# Side-chain changes in a minibinder against Pediococcus pentosaceus thymidine kinase

The target is thymidine kinase from Pediococcus pentosaceus, an enzyme that phosphorylates thymidine. The site comprises an exposed β-strand edge and the neighboring helices and loops.

Target sequence: MKSFFYYGTMNSSKSAQLLMAGHNYESSGKDVIYIKPALDTRSERITSRIGAEHEADYIISDDCFDRANSLCDIVLDSLTVSAIFIDEAQFLPPSFIRELLSRLEDTNVSILFYGLLKDFRGHIFDASQALLEEVDDIREIKTVCHYCDNKATFNLRTVDGQPVYTGEQLKIGDTDYLSVCRKHYYYPAI

Starting 63-residue binder: MKKSTLTFKISVSTKENALRFLALLLKAFSERSRDKSSSDESRIIYDKKKGRWYLFFEYTEYN

Predicted complex (target, then binder):
Amino acid sequence: MKSFFYYGTMNSSKSAQLLMAGHNYESSGKDVIYIKPALDTRSERITSRIGAEHEADYIISDDCFDRANSLCDIVLDSLTVSAIFIDEAQFLPPSFIRELLSRLEDTNVSILFYGLLKDFRGHIFDASQALLEEVDDIREIKTVCHYCDNKATFNLRTVDGQPVYTGEQLKIGDTDYLSVCRKHYYYPAI
Amino acid sequence: MKKSTLTFKISVSTKENALRFLALLLKAFSERSRDKSSSDESRIIYDKKKGRWYLFFEYTEYN
Repeated sequence: MKSFFYYGTMNSSKSAQLLMAGHNYESSGKDVIYIKPALDTRSERITSRIGAEHEADYIISDDCFDRANSLCDIVLDSLTVSAIFIDEAQFLPPSFIRELLSRLEDTNVSILFYGLLKDFRGHIFDASQALLEEVDDIREIKTVCHYCDNKATFNLRTVDGQPVYTGEQLKIGDTDYLSVCRKHYYYPAI
Repeated sequence: MKKSTLTFKISVSTKENALRFLALLLKAFSERSRDKSSSDESRIIYDKKKGRWYLFFEYTEYN
């Protein structure tokens, strides 16, 4: 098994690079699995919000071990799968990632994870931390800061044109994200 | 309220393998989610230009 974590900011070319790599396997006549988790939440918890409960808003819910095992059984049963591409990997539970890697250890399958490293608060996703700890190869997909020529490494979230640095890790709605360097994360030119 | 989605796209060279993967995915996701607010959708297509079969499978949970 070979495992990879490709990380970039929100506006990087992660998904395009994933599809290009997948095409190389397909054109070589290989069987390929593409997996994409997504989360759409409209949390309106105003008075009781404690981030810990909602920091665990993973797509694969309480049965994460069973679902990881089911995916592994599919891969092991086929004997034809050469690669697994996982987009939006920051939405996966750490236990799903570890189980997947453990179960496929003795195979020739390549597992390529693509996702974010940090959320808009500048904190590493739990999934991304597990990936940094567990995969064989870690690569940054570089992009340029929205405001200058330096590398972008942060996701600056704005709501109504104003920067937001706190709140739920995964907020969907009236919000924009800019890929920025450290300087323009803390001193935005908005 | 909250909606979680897991989308699979499986690229294979034969229809038989696409059907095999579909049966495995249905077993893994549809039968286990019977007591939950969830759904699944699937389709299999053939891409003549690439000479490949594609299985699309989407599993959704509602919380």

The binder's first strand pairs with the target's edge from Val32 onward, and its helix lies against the target's Asp66–Ser78 stretch. All structures are predicted, and every effect on binding is computed from them rather than measured. Changes are always in the binder, and each mutant is built on and compared with the running best, initially the starting design.

## The paired strand and its flanks

With tyrosine in place of Thr7 and lysine in place of Tyr54, computed binding goes down sharply. Tyr7 keeps the backbone hydrogen bond to target Lys36 and adds packing against it. Lys54, however, only grazes target Glu26, which Tyr54 both hydrogen-bonded and packed against, so an opposite charge may be a poor substitute for a well-placed ring.

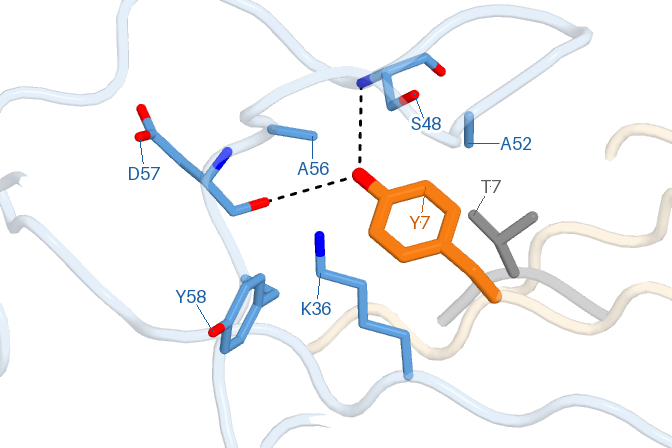
Tyrosine in place of Thr7 near target Lys36 and Asp57, with the old side chain gray, the new one orange and target residues blue. These views use one predicted model apiece and draw its polar contacts as dashes; the text goes by what most predictions agree on, which may be fewer bonds.

Serine in place of Lys2, together with glycine in place of Ser13, is predicted to improve binding. Position 2 trades its salt bridge to target Asp57 for a faint contact with Asp40, and binder Arg32 lets go of target Asp66 and Ser70. Gly13 gains a backbone hydrogen bond to target Asp31, which serine merely brushed, perhaps because glycine lets the loop bend closer. This mutant becomes the running best, with both changes carried forward.

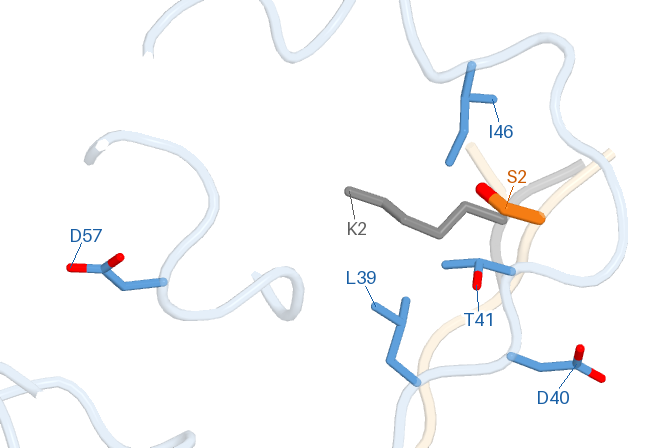
Serine in place of Lys2, with target Asp40 and Asp57.

Glutamine in place of Leu6 and glutamate in place of Thr7 give a far lower predicted affinity. The binder docks differently: position 6 leaves the hydrophobic patch of target Ile35, Pro37 and Cys64 for Pro93. Position 7 pairs with target Ala38 instead of Lys36, and its carboxylate lies near the like charge of Asp40.

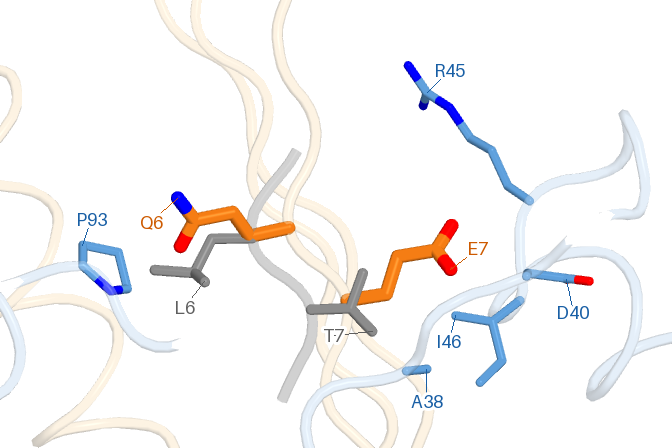
Glutamate in place of Thr7 and glutamine in place of Leu6, with target Ala38, Asp40 and Pro93, the old binder overlaid on the new pose.

The combination of histidine in place of Thr7 and tyrosine in place of Arg52 is computed to be strongly unfavorable. The pose changes, and position 7 again slips from target Lys36 to Ala38. Arg52, on the binder's third strand, had formed a salt bridge with target Asp31 and hydrogen bonds to the backbone of Glu26 and Lys30; tyrosine holds no lasting contact.

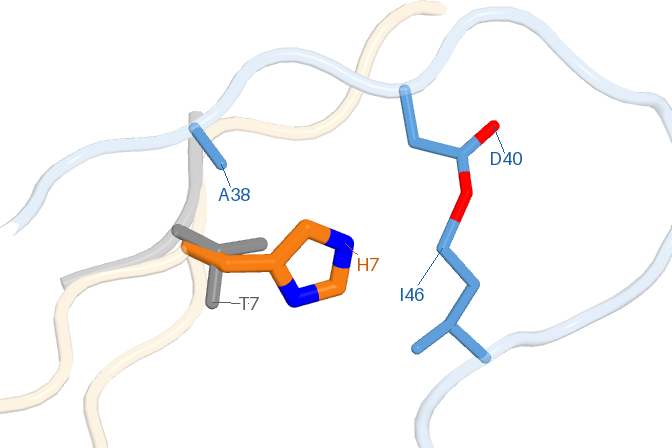
Histidine in place of Thr7, with target Ala38, Asp40 and Ile46, the old binder overlaid on the new pose.

## The third strand and the helix face

Isoleucine in place of Arg52, with phenylalanine in place of Tyr59, is predicted to diminish binding greatly. No reliable docking emerges, so the new contacts are unknown. Isoleucine cannot supply the arginine's polar bonds, and phenylalanine lacks the hydroxyl with which Tyr59 could bond to target Arg67.

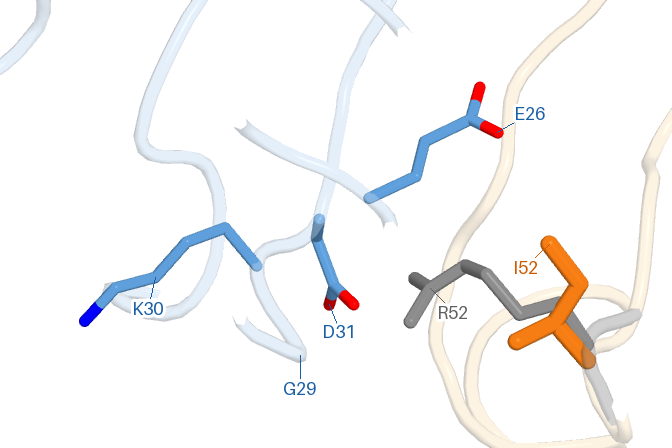
Isoleucine in place of Arg52, with target Glu26, Lys30 and Asp31, the mutant overlaid on the earlier pose.

For methionine in place of Leu6 and glutamine in place of Arg20, predicted affinity is lower. In an altered pose, Gln20 hydrogen-bonds to target Ser78 and packs against it and Leu79, more than the arginine did. Met6, though hydrophobic, moves from the Ile35 patch to target Pro93, hinting that shape matters here as well as nonpolar character.

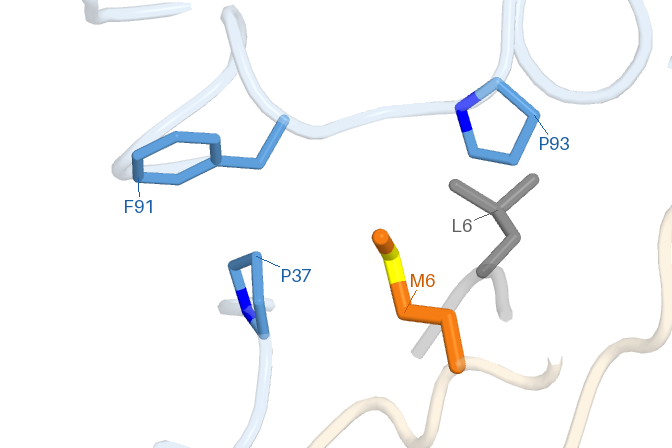
Methionine in place of Leu6, with target Pro37, Phe91 and Pro93, the old binder overlaid on the new pose.

Phenylalanine in place of Arg20 and valine in place of Leu25 send computed binding far down. The binder relocates, with Phe20 against target Val75, Leu79 and Arg103, and position 25 exchanging Ile74 for Phe96. The new nonpolar contacts apparently do not repay the loss of the original arrangement.

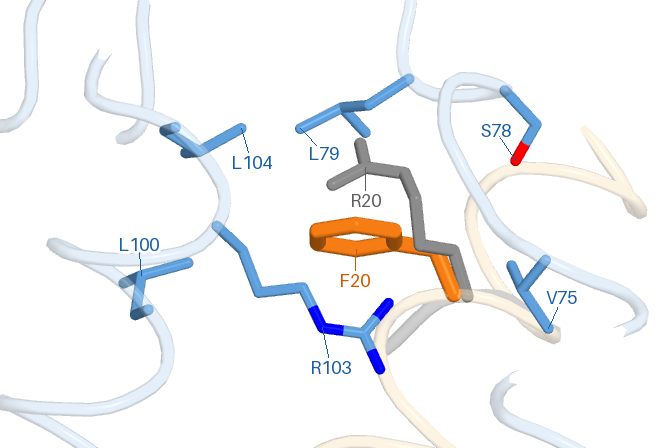
Phenylalanine in place of Arg20, with target Val75, Leu79 and Arg103, the old binder overlaid on the new pose.

Glutamate in place of Arg20, paired with aspartate in place of Phe29, is predicted to impair binding severely. Neither acid finds a stable partner, and Phe29's packing on target Arg67 and Ala68 disappears. As the pose shifts, binder Tyr54 loses its packing on target Glu26 and binder Tyr59 its hydrogen bond to target Arg67. Added negative charge plausibly suits this aspartate-rich surface poorly.

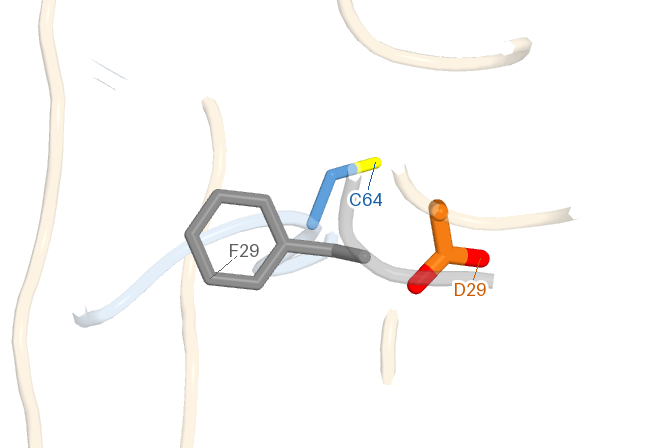
Aspartate in place of Phe29, with target Cys64, the old binder overlaid on the new pose.

## Nonpolar packing and the polar rim

With isoleucine in place of Phe8 and glutamate in place of Arg34, computed binding goes down. Phe8 rested on target Ile35, whereas the shorter isoleucine only skims Ile33 and Tyr34. Loop position 34 of the binder has no persistent contact in either form, so the lost ring is the likelier cause.

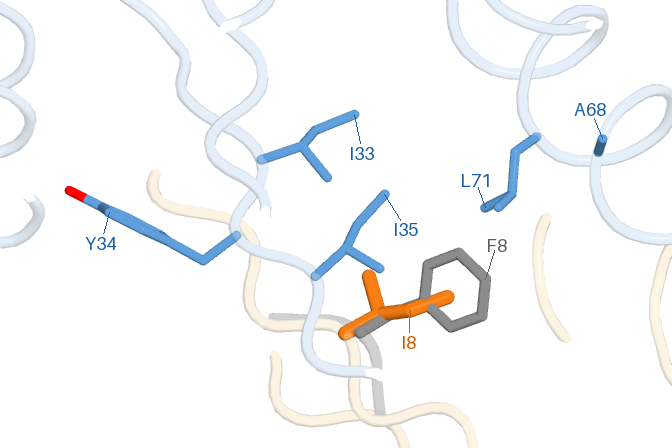
Isoleucine in place of Phe8, with target Ile33, Tyr34 and Ile35.

Asparagine in place of Leu6 and serine in place of Lys50 are computed to be unfavorable. The binder adopts another pose, with the polar Asn6 at target Pro93, away from the Ile35 patch. Ser50, short and uncharged, forfeits the salt bridge to target Glu26.

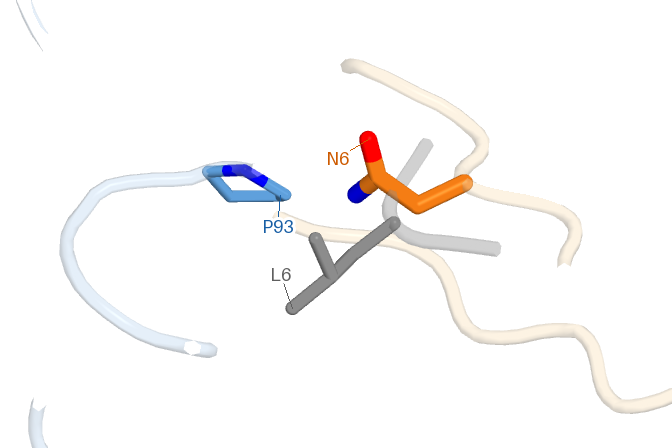
Asparagine in place of Leu6, with target Pro93, the old binder overlaid on the new pose.

Predicted affinity is much lower with alanine in place of Leu6 and histidine in place of Leu24. His24 keeps target Ile74 and adds Asp77, and binder Arg32 gains a salt bridge to target Asp63. Yet Ala6 no longer reaches the Ile35 patch, and hydrogen bonds from binder Lys3 and Tyr59 to target Asp40 and Arg67, respectively, are lost. Leucine seems to fill this patch as none of its replacements does.

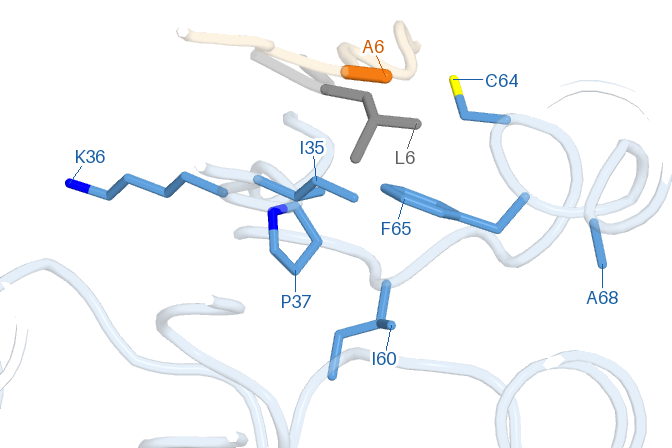
Alanine in place of Leu6, with target Ile35, Pro37 and Cys64.

Serine in place of Ala28, with phenylalanine in place of Arg52, is predicted to diminish binding steeply. The model settles on no dependable pose. Ala28 had only lightly touched target Arg67 and Ser70, so the missing polar bonds of Arg52 are the more probable explanation, consistent with the tyrosine and isoleucine mutants.

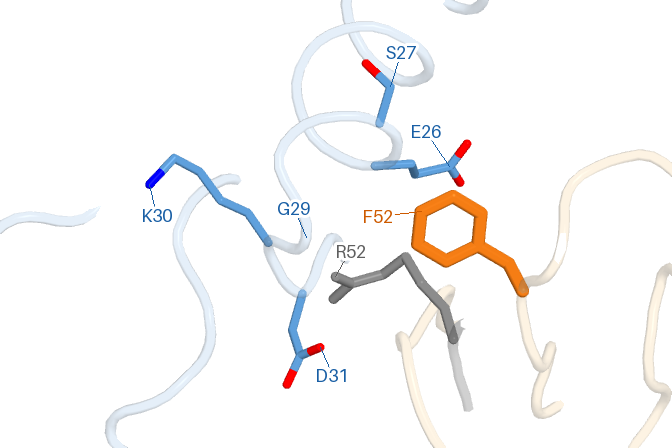
Phenylalanine in place of Arg52, with target Glu26, Lys30 and Asp31.

## Strand register and helix seating

Valine in place of Ser4 and isoleucine in place of Lys9 leave computed binding essentially unchanged, and neither is kept. The pose nevertheless differs: position 9 pairs with target Lys36 instead of Tyr34 and packs on Ile46, while position 4 leaves Ile59 and Ile60 to graze Leu39 and Asp40. The contacts do not explain why this register fares as well.

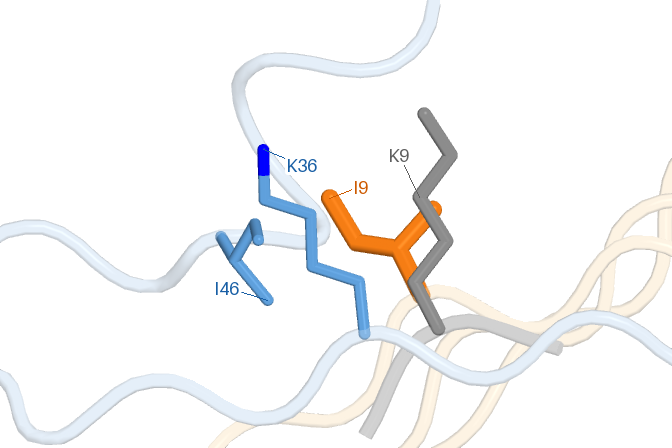
Isoleucine in place of Lys9, with target Lys36 and Ile46, the old binder overlaid on the new pose.

Arginine in place of Ser11 and tryptophan in place of Phe21 are computed to be highly unfavorable. No trustworthy complex is obtained. Ser11 sat against target Glu26 while pairing with Val32, and Phe21 nestled among target Ile74, Ser78 and Val81; either larger side chain could crowd its site.

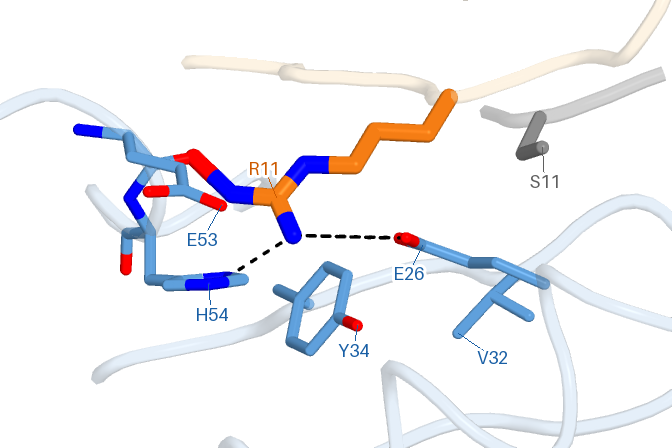
Arginine in place of Ser11, with target Glu26, Val32 and Tyr34.

Alanine in place of Leu25, together with glutamate in place of Leu26, is predicted to boost binding. Ala25 still packs on target Ile74, and binder position 26 has no regular contact before or after. The pose shifts so that binder Phe8 gains target Ile33 and Ile74 and binder Leu6 gains Arg67, while binder Lys3 and Thr5 lose their backbone pairing. A very small side chain at 25 may let the helix settle differently, though the changes are not tested apart. Both are kept in the new running best.

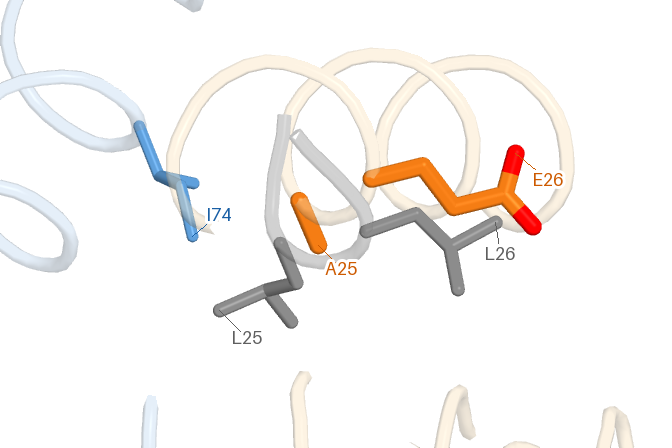
Alanine in place of Leu25 and glutamate in place of Leu26, with target Ile74.

## The interface as a whole

The best design overall carries Ser2, Gly13, Ala25 and Glu26. Its predicted affinity is far higher than that of the starting design, and its interface is modelled with confidence.

Final sequence: MSKSTLTFKISVGTKENALRFLALAEKAFSERSRDKSSSDESRIIYDKKKGRWYLFFEYTEYN

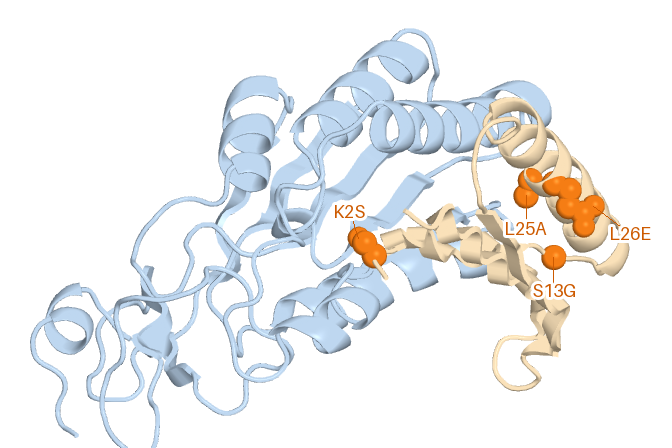
The final complex, with the target pale blue, the binder pale orange and side chains that differ from the start as orange spheres.

Because every mutant combines changes, preferences at single positions are inferences. The predictions favor a binder strand whose Thr7, Lys9 and Ser11 pair with target Lys36, Tyr34 and Val32, followed by glycine at 13. They favor leucine at 6, finally against target Arg67, and phenylalanine at 8, over target Ile33, Ile35 and Ile74. On the helix, Phe21, Leu24, a small Ala25, Ala28 and Phe29 cover the target from Ser70 to Val81.

Around this core, the models favor polar side chains. Binder Lys50, Arg52 and Tyr54 converge on target Glu26, and binder Tyr59 and Glu61 meet target Arg67. In the final pose, binder Arg20 and Arg32 form salt bridges with target Asp31 and Asp73, respectively.

The predictions argue against replacing Leu6, Thr7 or Arg20 with the residues tried, putting hydrophobic or aromatic side chains at 52, shrinking Phe8, placing an acid at 29, and enlarging positions 11 and 21 together.